Client: The target is an HTH arsR-type domain-containing protein from Actinomycetes, possibly just one domain of it.

Its sequence is: MSDGALWSALADPHRRAIVALLLERPRPVGEIVEACGLSQPSTSKHLKVLREAGLVRVRQDAQRRVYALDPAPIAELDAWLAPYRKLWNRSLDALGRRLDETAPDDPEED

The starting design, a 71-residue minibinder, is: QSEFEIRLEFLGEYFAPQQKERVEDFAKKTKDPAKVRILNEILEELDEVGSENFIERMFRVQELIEEILNQ

The predicted pose of the binder on its target:
Amino acid sequence: MSDGALWSALADPHRRAIVALLLERPRPVGEIVEACGLSQPSTSKHLKVLREAGLVRVRQDAQRRVYALDPAPIAELDAWLAPYRKLWNRSLDALGRRLDETAPDDPEED
Amino acid sequence: QSEFEIRLEFLGEYFAPQQKERVEDFAKKTKDPAKVRILNEILEELDEVGSENFIERMFRVQELIEEILNQ
């Protein structure tokens, strides 16, 4: 799948907000509409773009349509994030080790 | 439209809160006021990060981390 399609779908801040909501848990469309602060038609348009890009799936749960992230493109996004996550965690891990080294004083010596 | 800018905005929105949480934990357990001051400055930079200033802010965060590492 083209990298451009995934990133183009994420170009809009509202679509990124929808993805963030769905990272927490699947949600019925009504919750997504409420959280976005957009009209229901505008939210549905964003969900269509996300679904056509493969980022979300929809299923019927009783009388509600429930949206969830598709695991495959999420894994691709995670793989792209991994080197940045490693770089930043390395720096923060070094910081944490340094702060631990200086936290307690040496035991008292007589 | 720039894919680079989209990726930078996503990095800022995704990582800054997670990094902020770790730095807040460090600031809580650190007793040295000079180090606490630097950690709070890192927190301020992380609050300001976005696509347009991502590279600048993250270099500054790294400089502040190195300031503690070199003490």

Where is the site?

Consultant: On the target's helices, some near its N-terminus and some toward its C-terminus. Every structure and binding effect here is a model's prediction, plausible perhaps, but unmeasured. The starting design is our first template, and each step is compared with the template of the moment.

Client: First come L to I at position 11 and R to M at position 22, in the binder's first helix. The starting design has no reliable placement, so neither has known contacts. Is binding gained or reduced?

Consultant: Reduced, by prediction, so the template stays. This variant cannot be placed reliably either, leaving no contacts to explain the result.

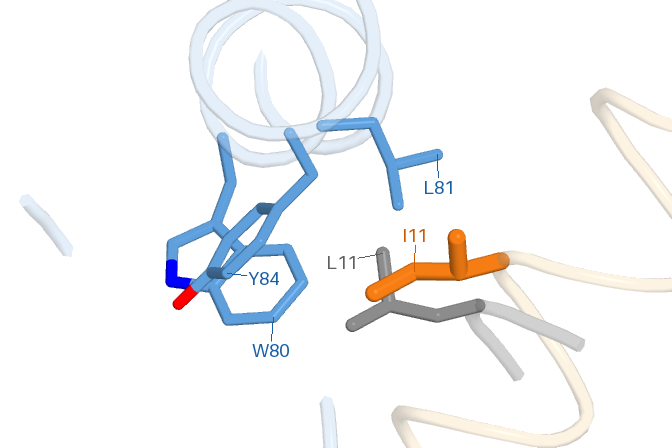
L to I at binder position 11 near target W80, L81 and Y84, with the old side chain gray, the new one orange and target residues blue. The close-ups each come from a single predicted structure, whose polar contacts are dashed; the text follows the consensus of the predictions, so the two can differ.

Client: Would F to V at position 26, in helix 1, and I to T at position 68, in helix 3, strengthen the grip? Their contacts are also unknown.

Consultant: No, the predicted grip weakens, and both are dropped. Placement remains uncertain. Each replacement removes hydrophobic surface, which may matter.

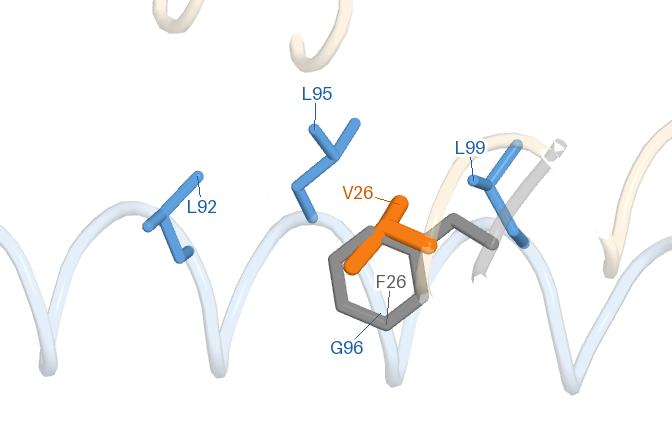
F to V at binder position 26 near target L92, L95, G96 and L99.

Client: Determine whether binding rises after R to K at position 7 and L to I at position 69, again without known contacts.

Consultant: Yes, it rises in the model, and this becomes the template. The binder now has a credible position. Its K7 lies against target W7 and W80, while its I69 meets target A94, L95 and R98, with a backbone hydrogen bond to R98. Lysine's long carbon chain suits aromatic rings, and isoleucine suits a nonpolar patch, but either replacement could be responsible.

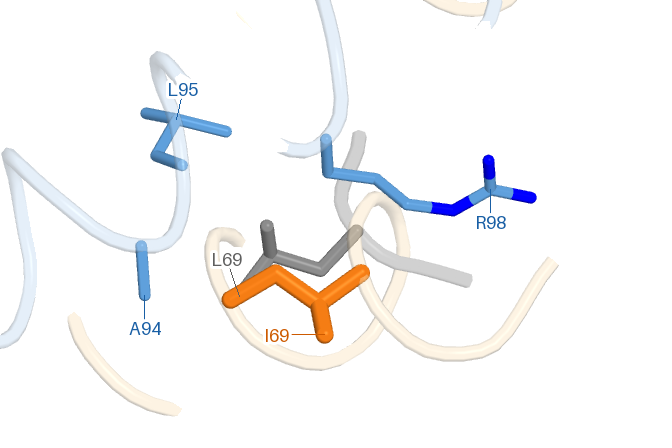
L to I at binder position 69 near target A94, L95 and R98.

Client: Binder E3 touches target W7 and sits near the like-charged D3; binder E13 forms a salt bridge with target R16. Statement: E to K at position 3 with E to M at position 13 would impair recognition. True?

Consultant: True, predicted recognition is impaired, and the template stays. The binder loses its defined position. Lysine should relieve the repulsion, but methionine cannot make the salt bridge, which may be the greater cost.

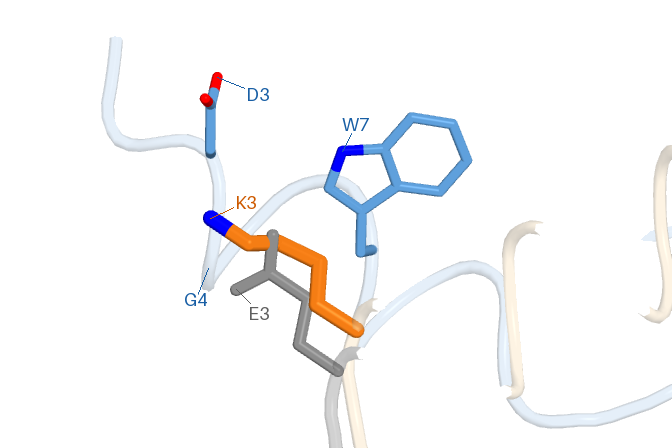
E to K at binder position 3 near target D3, G4 and W7.

Client: Binder E9 also pairs with target R16. Is binding gained or reduced with E to Q at position 9?

Consultant: Neither; predicted binding is about unchanged, and we keep E9. Glutamine only grazes target A11 and R16. This salt bridge seems dispensable, perhaps because binder E13 can still balance the arginine.

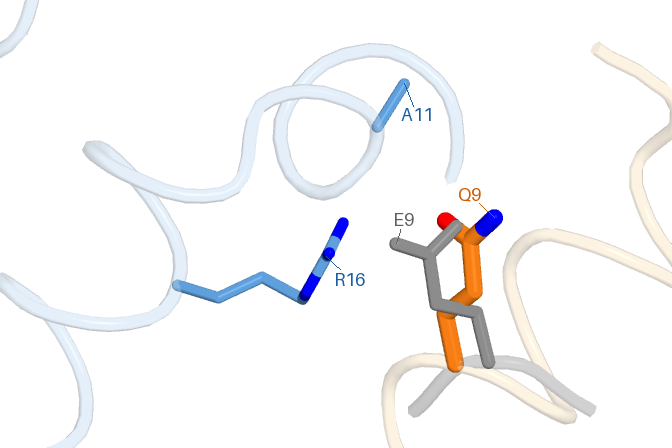
E to Q at binder position 9 near target A11 and R16.

Client: Would E to S at position 3 and Q to T at position 62 strengthen the grip? Binder E3 is still beside target D3 and W7, and binder Q62 hydrogen-bonds to target S91.

Consultant: No, the modelled grip weakens, so neither is kept. Placement becomes unreliable. Both side chains get shorter and may no longer reach their partners.

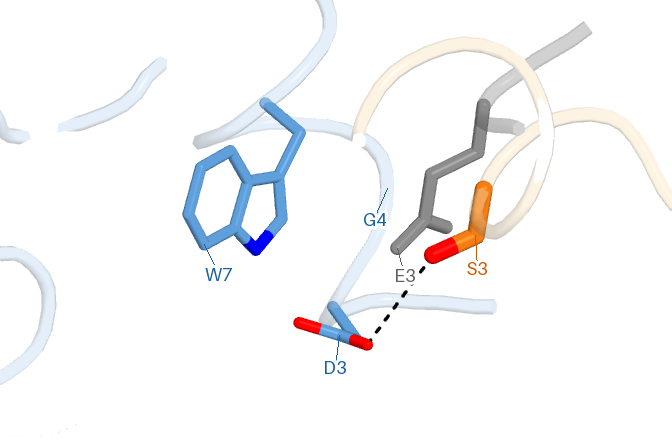
E to S at binder position 3 near target D3, G4 and W7.

Client: Determine whether binding rises after R to W at position 22 and F to I at position 26. Binder R22 touches target L92 and pairs with D93; binder F26 covers target L95, G96 and L99.

Consultant: No, predicted binding falls sharply, and the template stays. No dependable arrangement remains. Tryptophan cannot form the salt bridge, and isoleucine lacks the flat ring that can lie over a glycine. Either loss could be to blame.

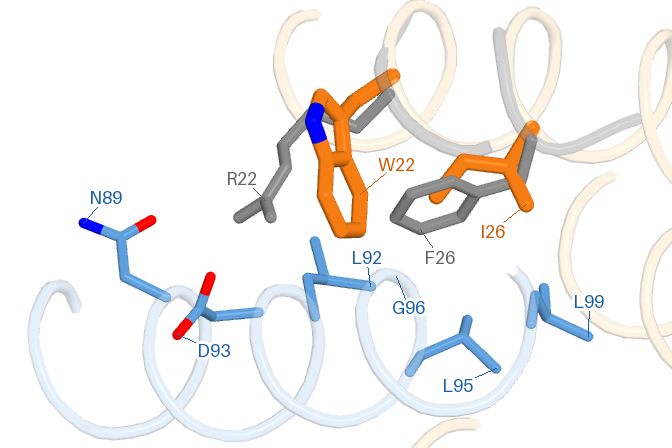
F to I at binder position 26 and R to W at position 22, near target N89, L92, D93, L95, G96 and L99.

Client: Binder K7 rests against target W7 and W80, and binder T30, in a loop, just brushes target L99. Statement: K to M at position 7 with T to V at position 30 would impair recognition. True?

Consultant: True, the model expects poorer recognition, so both are dropped. The binder's position turns uncertain. Lysine's charge may favor the tryptophan rings, though the starting arginine is charged too, and the loop replacement could also contribute.

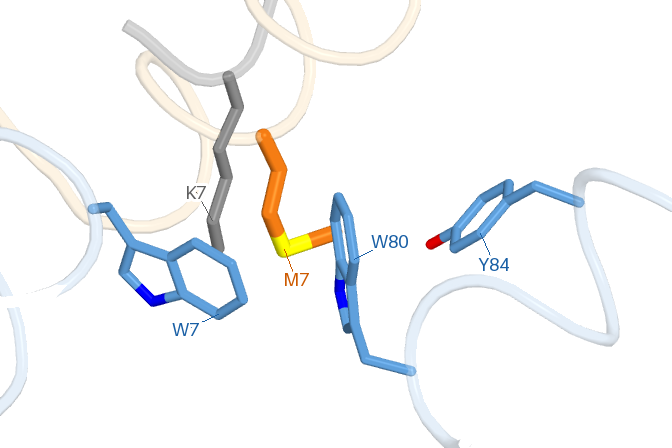
K to M at binder position 7 near target W7, W80 and Y84.

Client: Is binding gained or reduced with E to D at position 3 and Y to D at position 14? Binder E3 touches target W7, and binder Y14 touches target L81.

Consultant: Reduced, in the prediction, and the template stays. Again there is no trustworthy placement. Position 3 keeps its negative charge near target D3, while position 14 puts a charge where a ring met a leucine, which is plausibly costly.

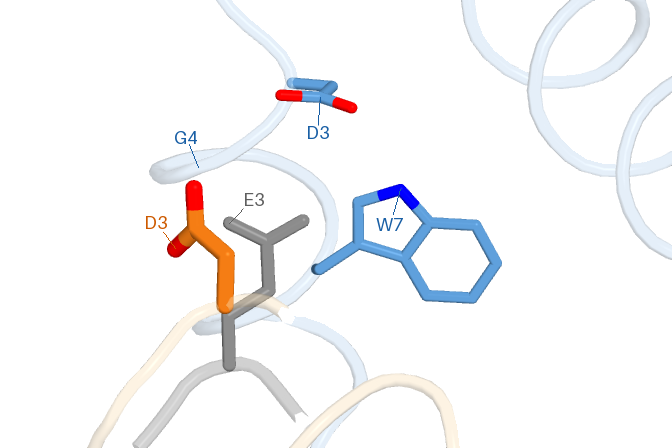
E to D at binder position 3 near target D3, G4 and W7.

Client: Would I to T at position 6 and M to Q at position 58 strengthen the grip? Binder I6 contacts target W7 and A11, while binder M58 hardly reaches target W88.

Consultant: Yes, predicted binding strengthens, giving a new template. Binder T6 meets target L10, Q58 settles against target W88, and the binder's F10 picks up target V19. The two more polar side chains may allow closer seating, though their effects cannot be separated.

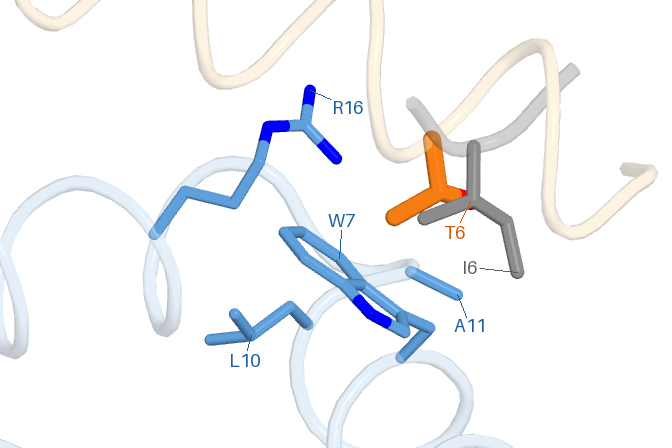
I to T at binder position 6 near target W7, L10, A11 and R16.

Client: Determine whether binding rises after V to M at position 49, a helix 2 residue with no consistent target contact.

Consultant: Yes, computed binding rises, and M49 joins the template. It makes no consistent contact here either, so the contacts don't explain the gain. Methionine generally suits helices better than valine and might steady the binder's fold.

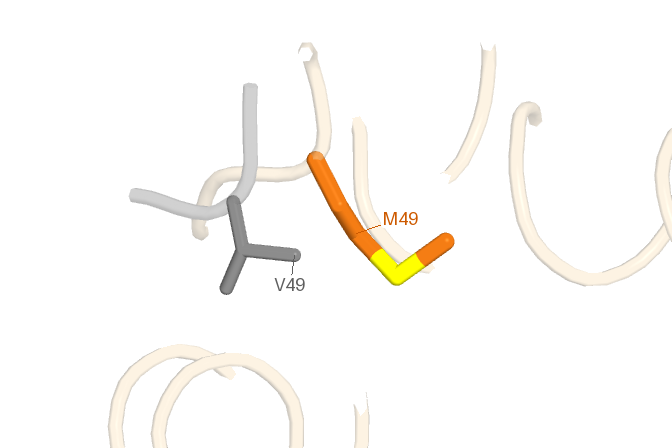
V to M at binder position 49, with no target residue close enough to draw.

Client: Binder F15 nestles among target L81, Y84, R85 and W88, and binder Q58 lies against that same W88. Statement: F to I at position 15 with Q to H at position 58 would impair recognition. True?

Consultant: True, recognition is predicted to suffer, and neither is kept. Binder H58 hydrogen-bonds to target W88, which gains the binder's L46, M49 and V61 as neighbors but loses its F54. Binder I15 retains only target L81 and W88. Giving up the ring's broad reach probably outweighs the additions.

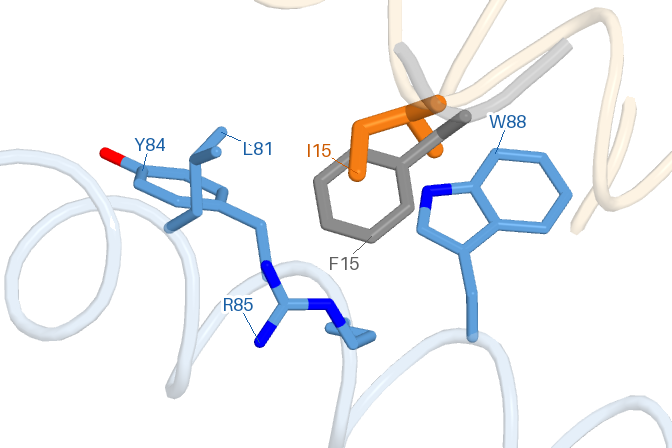
F to I at binder position 15 near target L81, Y84, R85 and W88.

Client: Is binding gained or reduced with F to I at position 10 and K to R at position 31? Binder F10 touches target W7, L10, R16 and L81; the loop residue K31 has no regular partner.

Consultant: Gained, by prediction, and both enter the template. Binder I10 keeps those neighbors except target L81, and R31 reaches target P107. The binder's Q1 gains a hydrogen bond to the backbone of target A11, while its E9 stops lying against target R16. Isoleucine may fit this hollow better, but the arginine could share the credit.

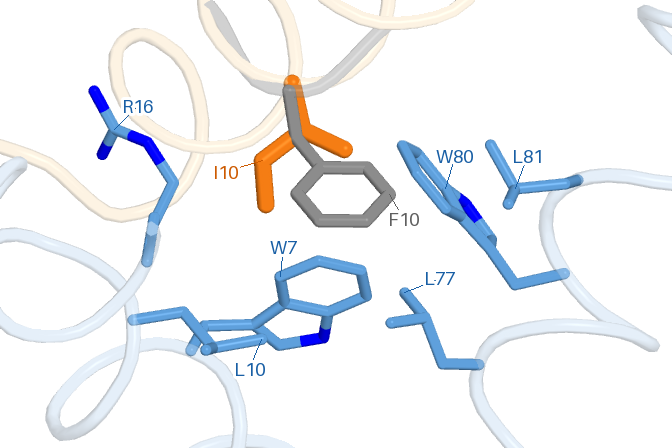
F to I at binder position 10 near target W7, L10, R16, L77, W80 and L81.

Client: Would L to N at position 8 and Q to F at position 62 strengthen the grip? Binder L8 has no lasting target contact, and binder Q62 hydrogen-bonds to target S91.

Consultant: Yes, the modelled grip strengthens, and this is the new template. Binder N8 stays clear of the target, while F62 spreads across target L87, W88 and S91. The binder's Q1, Q19 and F26 gain contact with target A11, W88 and L92, respectively. Its L11 leaves target W88, and its Y14 loses target L81 and a hydrogen bond to R85. The ring's nonpolar coverage probably repays the lost bonds, though N8 could help indirectly.

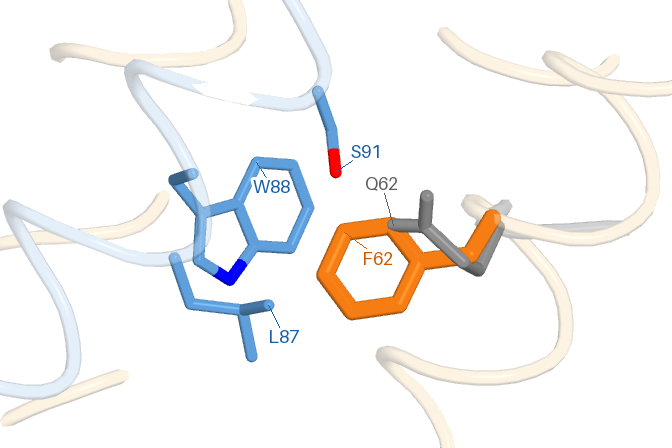
Q to F at binder position 62 near target L87, W88 and S91.

Client: Determine whether binding rises after E to K at position 13 and R to S at position 31. Binder E13 pairs with target R16, and binder R31 now has no stable contact.

Consultant: No, it falls in the model, so the template stays. Binder K13 finds no partner, and S31 merely skims target P104. Turning a salt bridge into like charges is the likelier cause, consistent with the earlier variant carrying methionine at 13.

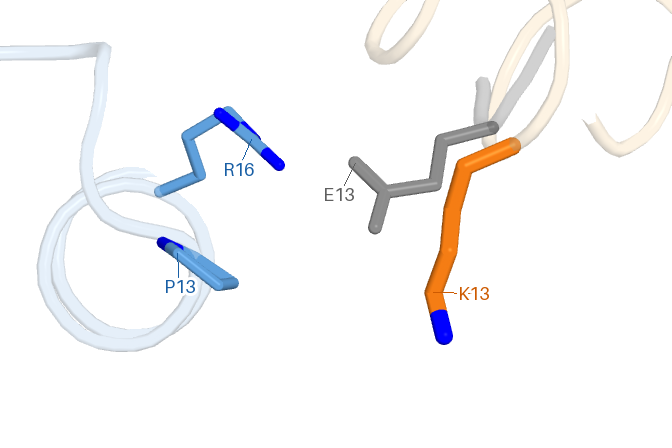
E to K at binder position 13 near target P13 and R16.

Client: Binder E3 touches target W7, and binder K35, in helix 2, grazes target L99 and T102. Statement: E to V at position 3 with K to Y at position 35 would impair recognition. True?

Consultant: Not true; predicted recognition stays about steady, and the template is retained. Binder V3 still meets target W7, and Y35 sits more fully against target L99 and T102. Position 3 apparently need not be acidic, and the added contact at 35 brings no evident benefit, unless the two effects cancel.

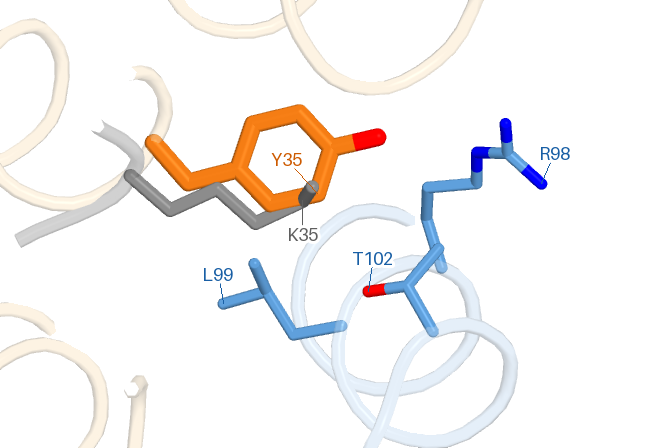
K to Y at binder position 35 near target R98, L99 and T102.

Client: Is binding gained or reduced with I to L at position 10 and I to Q at position 65? Binder I10 contacts target W7, L10, R16 and W80; binder I65 contacts target L95.

Consultant: Greatly reduced, the model predicts, and both are dropped. Binder L10 retains only target W7 and W80. Binder Q65 stays against target L95 and hydrogen-bonds to S91. The binder's Q19, R31 and I68 add contacts, but its L46 and M49 leave target W88, and its I55 leaves target Y84. Altered branching at 10 and a polar group at 65 may each disturb the hydrophobic fit.

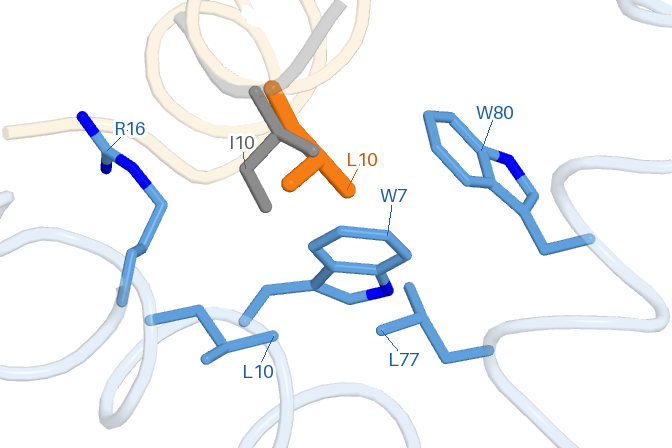
I to L at binder position 10 near target W7, L10, R16, L77 and W80.

Client: Would Y to Q at position 14 and V to I at position 61 strengthen the grip? Binder Y14 now touches target A20, and binder V61 touches target W88.

Consultant: No, the predicted grip weakens, and the template stays. Binder Q14 meets target L81 instead, while I61 keeps target W88. The binder's Q1 and F26 lose target A11 and L92, respectively. Losing the ring at 14 may shift helix 1, though extra bulk at 61 might also interfere.

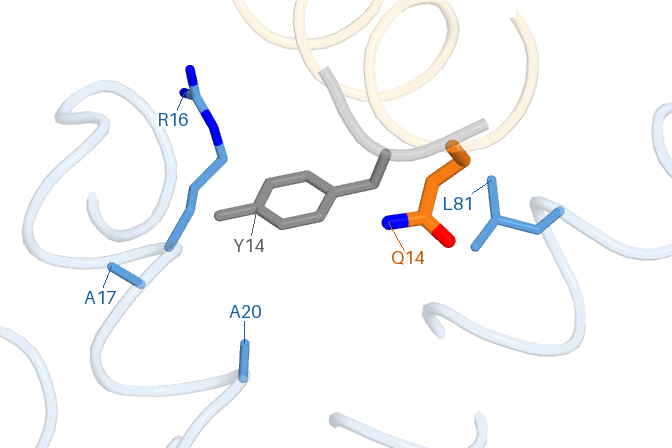
Y to Q at binder position 14 near target R16, A17, A20 and L81.

Client: Determine whether binding rises after V to L at position 61, where binder V61 lies against target W88.

Consultant: No, predicted binding stays about flat, and we keep valine. Binder L61 touches target W88, but the binder's L46 and M49 no longer do. The larger side chain seems only to trade contacts around that ring.

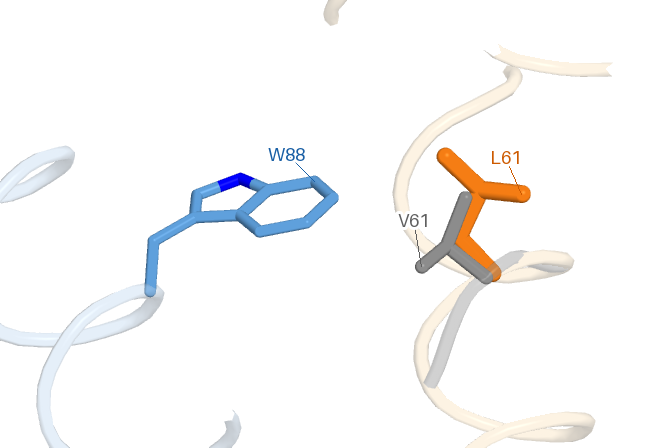
V to L at binder position 61 near target W88.

Client: Which design is best overall?

Consultant: The last template, which carries T6, K7, N8, I10, R31, M49, Q58, F62 and I69. It has a confidently modelled interface and is predicted to bind far better than the start.

Its sequence is: QSEFETKNEILGEYFAPQQKERVEDFAKKTRDPAKVRILNEILEELDEMGSENFIERQFRVFELIEEIINQ

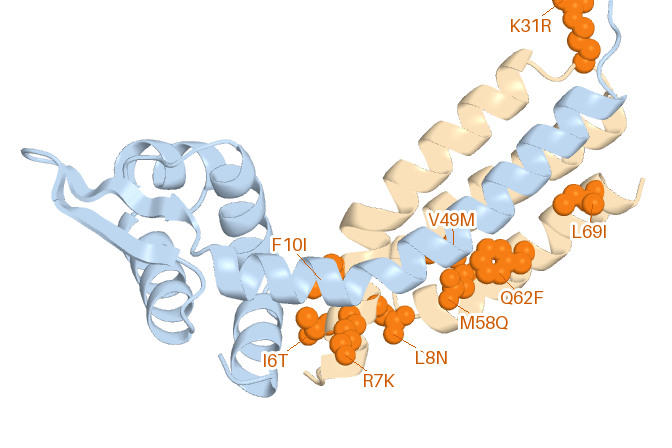
The final complex, with the target pale blue, the binder pale orange and side chains that differ from the start as orange spheres.

Client: So what does this target want from a binder?

Consultant: The predictions favor broad hydrophobic coverage with well-placed charges, though paired replacements leave most individual roles inferred. Target W88 is the hub, surrounded by binder F15, Q19, L46, M49, F54, Q58, V61 and F62, with aromatic rings favored at 15 and 62. Target W7 and W80 suit the long K7 and branched I10 of the binder. The target's stretch from L92 to L99 suits a ring at binder position 26 and aliphatic side chains at 65, 68 and 69. For charge, the model favors binder E13 opposite target R16 and binder R22 opposite target D93, whereas binder E9 looks optional.

The predictions argue against giving up the rings at binder positions 14, 15 and 26, removing the charges at 13 and 22, or combining leucine at 10 with a polar residue at 65. Extra bulk at 35 or 61 shows no predicted benefit, and a new hydrogen bond seems a poor exchange for a close hydrophobic fit.